The target is the regulatory protein RecX from Actinomycetota.

Target sequence: MSDDAYEAALRALHHRDRTELEIEEQLRARGFSDDDCSRALETLRRTGLVDDERFARSRASSLSERGAGNTLIRARLAEAGVASDLVDGALDAVEEEVARARRIVERRGASPKTARYLYGKGFSDEAIRTVIAEDDSGELG

Starting antibody Fv, with VH and VL each numbered sequentially: VH: QVQLQQSRAELARPGASVKMSCKASGYLFTRFQMQWVKQRPGQALEWIGYIEPRSGKTKNNQKFKDKATLTADKSSSTAYMQLSSLTSDDSAVYYCARSRGYFDYWGQGTTLTVSS VL: DIVLTQSPAILSVTPGDSVSLSCRASQSVSSHLHWYQQRSHESPRLLITYALFPASGIPSRFSGNGSGTDFTLNINSVETEDFGMYFCQQELRYPYTFGGGTKLEIK

Folding the sequences together gives this model.
């Protein structure tokens, strides 16, 4: 009987949304068998309690609001086990990267220090160059 | 703990075929692609292709289209690669690797020696 | 096919030195560039994802940067276990390709 695996998964989900991979890893760390994990995940998927697409959209939105660039968002979603097409869909739903980078430059100023900050937050070179060049030329209105 | 256990070293004659295996444990086999990579001694890694174990769908490097056949058995969590029409150029170490874009866990490699 | 050219081919250093390994792509791979380490007689090990982000369990002395066509792997204060081969890999376009590698060896 796999009720213990399912109940462990429910406790993990009580605290926050999780991917199928995250649930599987927690169940395996507790010593549940492959069969127990598969059966619990099948039920969780069927009932919508675990949904990697919902996770991806919510996490991408949260990361973008906290100043993450698209490369960092992609890396975090991939690490959580989200499939590539779902990552693409989640990134399509957040505000454009260059617009997010522009607001950071407006707040912090266009400087080499701000460029390094954006780079560390996972913004693309193209987005960084665009927003730094705009401010450096004096064309930001 | 994620582990990819590959089959033992193979010795074959030119023109023969071999089938090597990669047994996955520590994760749900059907959730990730399984990649195959060739490495000849002192040379770079060469991508052969992948299989999606859930569907059986494959994608092969065109260079290996007629050389390598990728299959998977969901019930045993095992991926397979068959190499056909062997030549000395096929002598290499072959790796399987789990993938979500990047190759995060690798098998220990299977050495193939093709000798006349 | 996207060609990844790594330089130098061989880098001889003393433990404690800091080094940079280069990977240049023949066309843009955006941020879809990953780094692997292969010690002598071992399989490859994932080091850096998406040009920038260390994989789980990778020591902080490893870092990456770059986007588009120019990428760098940095090793701050090389330790004896760091000697071996380093490969970059792109996964933006099929076929996936690897660089020819940089051998990091003791001076």

Every structure and binding outcome here comes from prediction rather than measurement.

Q: What does VL S31G, in CDR-L1, do to the starting design?

A: It is predicted to be very damaging. The serine rests against RecX T71 and hydrogen-bonds to it, whereas the glycine candidate cannot be placed reliably on the target. Losing the side chain or loosening the loop could be responsible. The starting design remains the template for the next substitution.

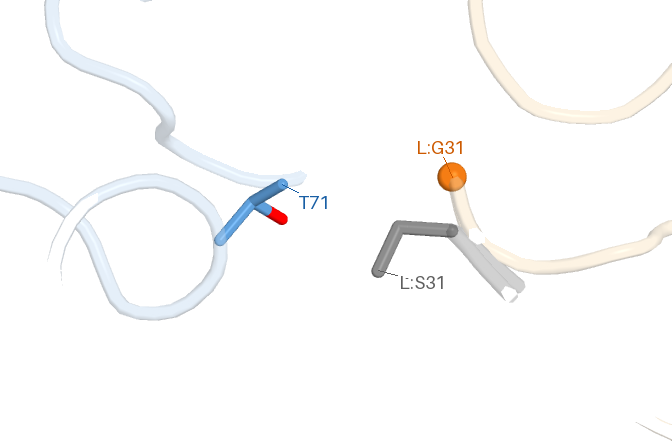
VL S31G beside RecX T71, with the old side chain in gray, the new residue in orange and the target in blue. Here and below, any dashes link polar atoms that lie close in one sampled model; the text goes by what most predictions agree on, which may be fewer bonds.

Q: How does VL H32E, one position along, fare?

A: It is disfavored by the calculation. Histidine lies against RecX R74, and glutamate replaces that packing with a salt bridge. Elsewhere, VL Y50 takes over from VH Y102 at RecX A78, and VL S67 leaves RecX D125. The charge pair may not repay the cost of stripping water from a carboxylate.

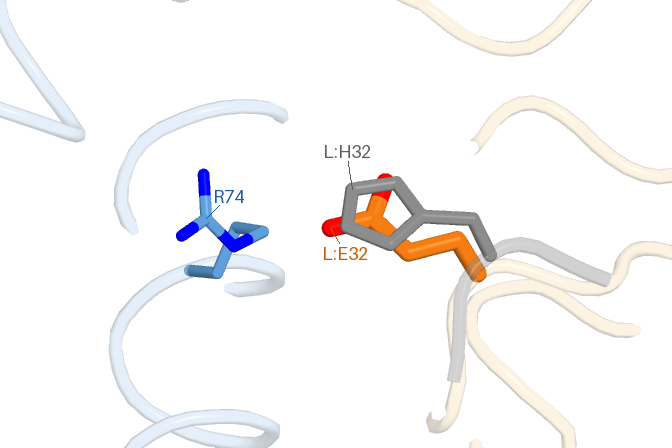
VL H32E with RecX R74.

Q: What about VH R31L, in CDR-H1?

A: This candidate is far superior by the score and becomes the template. Arginine forms salt bridges with RecX E20 and D52, while leucine nestles against E20, L21 and E24 on a target helix. Both acids find new partners: VH R54 pairs with E20, and VH R100 with D52.

Leucine probably suits the nonpolar patch made by RecX L21 and the glutamate stems, leaving other arginines to handle the charges. The gain comes even though VH R54 nears the like-charged RecX R45 and VL S31 loses its hydrogen bond to RecX T71.

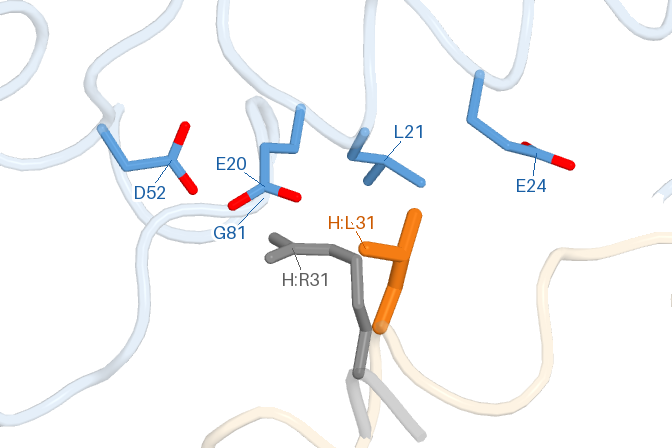
VH R31L with RecX E20, L21, E24, D52 and G81.

Q: How does the new template respond to VL S31Y?

A: It becomes much less likely to bind, by the model. Serine still touches RecX T71, but with tyrosine no dependable arrangement of the complex emerges. Since glycine also does badly, this site seems to want a side chain, but a small one.

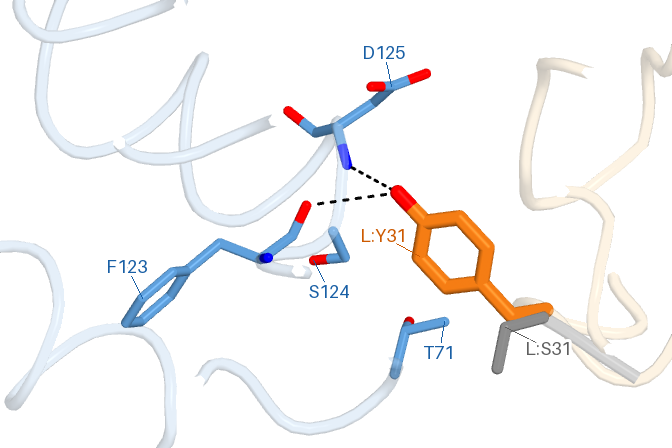
VL S31Y with RecX T71, F123, S124 and D125.

Q: What happens with VL R93N, in CDR-L3?

A: It is predicted to be tolerated, with essentially no change. Neither arginine nor asparagine keeps a consistent contact with RecX, which may be why the charge is dispensable. The template keeps its arginine.

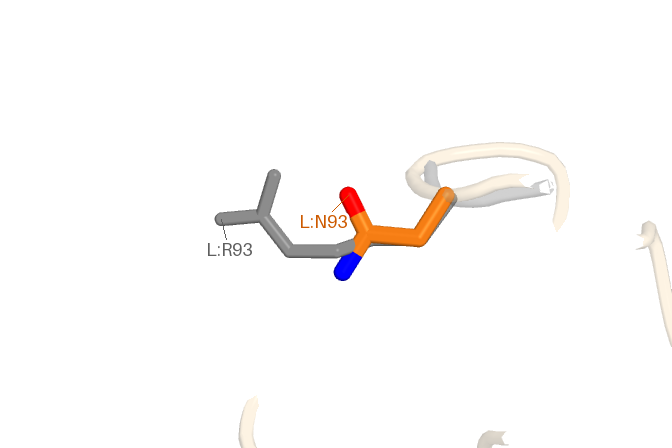
VL R93N, with no target residue near enough to be drawn.

Q: And VH Y27A, in CDR-H1?

A: The calculation is indifferent, and the substitution is not carried forward. Tyrosine only grazes RecX E24 and R28, as does alanine, so the ring appears to add little. At RecX T71, the VL S31 hydrogen bond returns and a contact from VL L52 disappears.

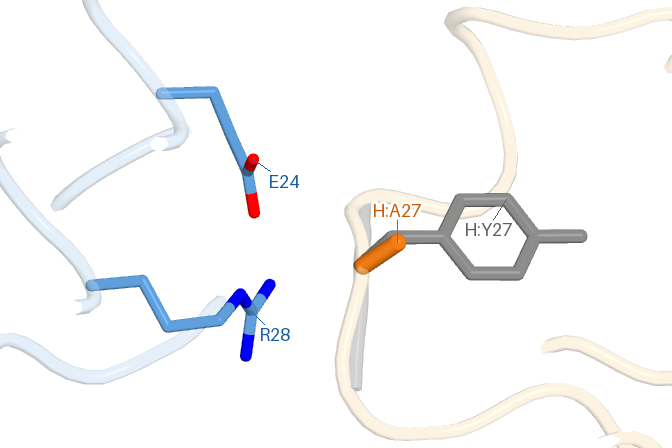
VH Y27A with RecX E24 and R28.

Q: What does VH Y27E do at the same position?

A: It is predicted to destabilize the complex. In place of tyrosine's glancing contacts, glutamate brings a negative charge near RecX E24 and E25. VH F32 loses RecX L21, and VH R100 gives up its bonds to RecX D52 and G81 for one to the E79 backbone. Because alanine is tolerated, repulsion is a likelier cause than the missing ring.

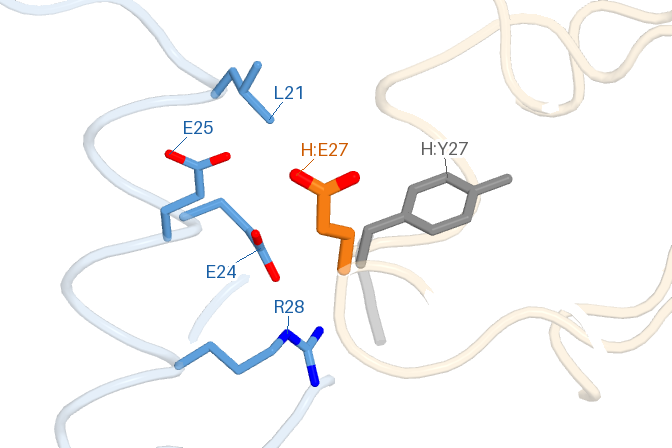
VH Y27E with RecX L21, E24, E25 and R28.

Q: Moving to CDR-H3, how does VH R100T compare with the template?

A: It is far inferior by the score. Arginine pairs with RecX D52, hydrogen-bonds to the G81 backbone and lies along G81 and A83. Of these, threonine keeps only the packing against G81. It is uncharged and presumably too short to span the site.

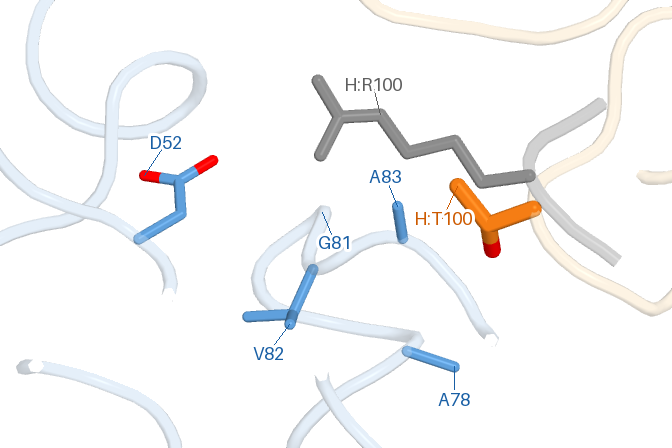
VH R100T with RecX D52, A78, G81, V82 and A83.

Q: What is the effect of VL F53R, in CDR-L2?

A: It is strongly disfavored by the calculation. Phenylalanine covers T71, L72 and A75 on a RecX helix. Arginine retains only A75 and adds a salt bridge to RecX E79. Nearby, VL S31, Y50 and L52 each lose a packing contact, although CDR-L1 gains hydrogen bonds. The new polar links apparently cannot replace a ring lying on a largely nonpolar surface.

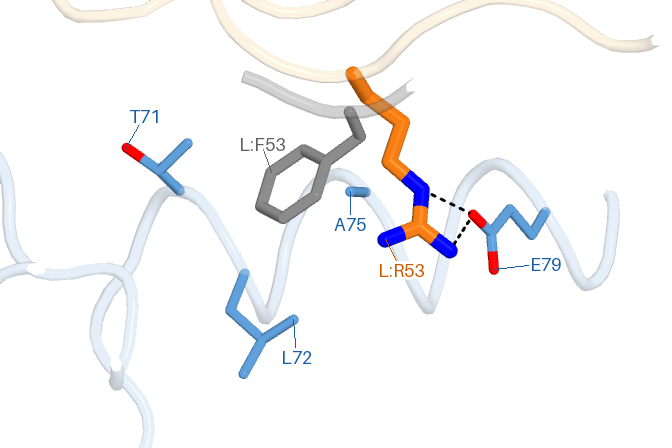
VL F53R with RecX T71, L72, A75 and E79.

Q: What about a different ring there, with VL F53H?

A: This too is predicted to be very damaging. Histidine stays against RecX T71 and A75 and hydrogen-bonds to the T71 backbone, but no longer reaches L72. VL S31, H32 and Y50 also shed packing contacts. Both replacements lose RecX L72, suggesting that hydrophobic contact there matters.

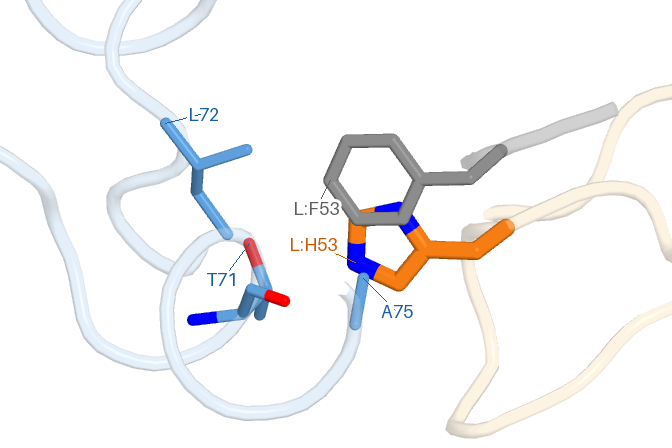
VL F53H with RecX T71, L72 and A75.

Q: Back in CDR-H3, how does VH R100Y do?

A: The candidate is far less likely to bind, by the model. Its placement is too uncertain to say what replaces arginine's contacts with RecX D52, G81 and A83. Taken with threonine, the result suggests that bulk is no substitute for a long, flexible, positive side chain.

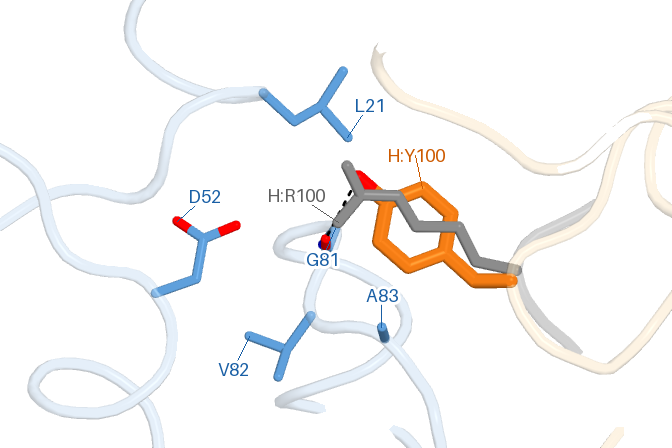
VH R100Y with RecX L21, D52, G81, V82 and A83.

Q: What comes of VH Y27D?

A: It is predicted to destabilize the complex severely. Where tyrosine brushes RecX E24 and R28, aspartate uses its backbone to hydrogen-bond to R28. However, the salt bridge from VH R100 to RecX D52 breaks, and VL Y50 and L52 lose RecX A78 and T71, respectively. Both acids at this position cost that bridge, so negative charge may unsettle how VH sits. The contacts do not clearly explain why aspartate is worse.

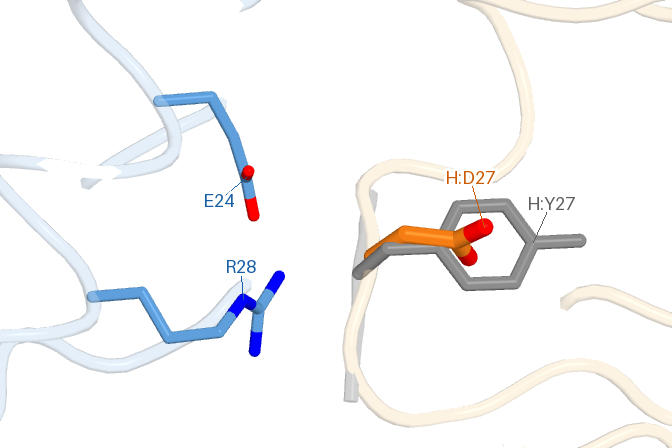
VH Y27D with RecX E24 and R28.

Q: How does aspartate fare in CDR-L1, as VL H32D?

A: It is inferior by the score. In this template, histidine both leans on RecX R74 and hydrogen-bonds to it, and aspartate trades those contacts for a salt bridge. As with glutamate, the ring's fit against the arginine seems to be worth more than an opposite charge.

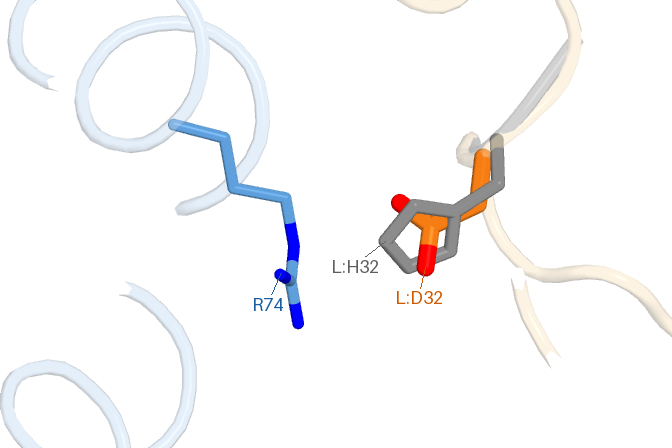
VL H32D with RecX R74.

Q: What does VL E91I, in CDR-L3, bring?

A: It is predicted to be advantageous, and this candidate becomes the template. Glutamate only skims RecX S84, and isoleucine has no persistent target contact, so the effect is probably indirect. VL H32 switches its hydrogen bond from RecX R74 to D88, VL S31 gains one to RecX R74, and VL L52 leaves RecX Y119. Removing a charge may help the neighboring CDR-L1 settle, though the contacts do not establish this.

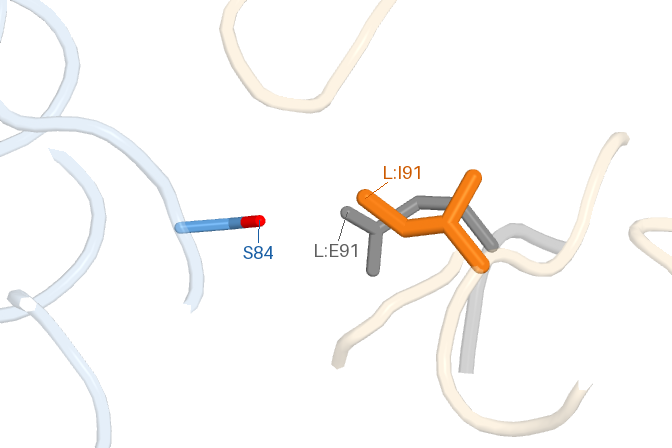
VL E91I with RecX S84.

Q: What happens with VL Y50S, in CDR-L2?

A: It is heavily disfavored by the calculation. Tyrosine presses against RecX R74 and A75, while serine makes no lasting contact. The antibody shifts on its target: VH L28 loses its backbone hydrogen bond to RecX E24, and VH R100 leaves RecX A83 and S84 and touches L21. The large ring likely helps position both chains.

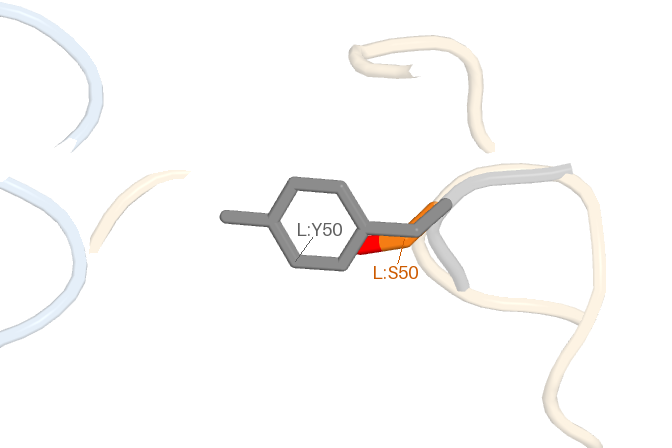
VL Y50S, with the old binder overlaid on the new pose and no target residue near enough to be drawn.

The best design overall carries VH R31L/VL E91I and is far more likely to bind than the starting design, by the model.

Final sequence: VH: QVQLQQSRAELARPGASVKMSCKASGYLFTLFQMQWVKQRPGQALEWIGYIEPRSGKTKNNQKFKDKATLTADKSSSTAYMQLSSLTSDDSAVYYCARSRGYFDYWGQGTTLTVSS VL: DIVLTQSPAILSVTPGDSVSLSCRASQSVSSHLHWYQQRSHESPRLLITYALFPASGIPSRFSGNGSGTDFTLNINSVETEDFGMYFCQQILRYPYTFGGGTKLEIK

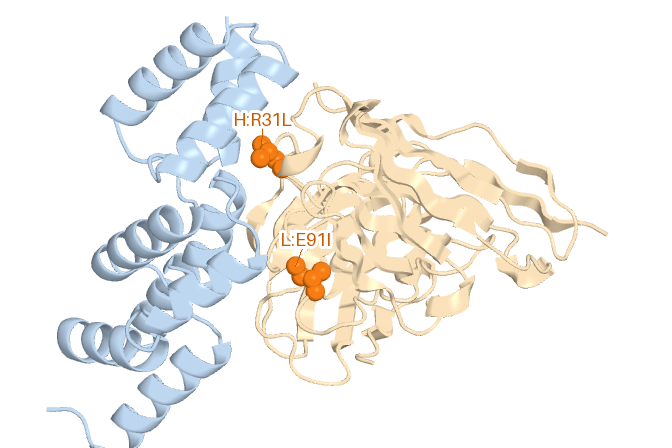
The final complex, with RecX in pale blue, the antibody in pale orange and the side chains of VH R31L/VL E91I as orange spheres.

For a RecX binder, the predictions favor nonpolar packing on two helical patches, supported by well-placed arginines. On the first patch, around RecX E20, L21 and E24, they favor leucine at VH 31, alongside VH L28 and F32, with VH R54 pairing with the target's E20. VH 100 calls for arginine, which can reach both RecX D52 and the loop at G81.

On the second patch, from RecX T71 to A75, they favor aromatic side chains: tyrosine at VL 50, phenylalanine at VL 53 and histidine at VL 32, next to a small serine at VL 31. Away from direct contact, isoleucine is preferred over glutamate at VL 91, while VH 27 tolerates alanine and VL 93 asparagine.

The predictions argue against acids at VH 27 or VL 32, glycine or tyrosine at VL 31, threonine or tyrosine at VH 100, a small residue at VL 50 and polar replacements at VL 53. In these models, a new salt bridge is a poor trade when it displaces a well-packed ring.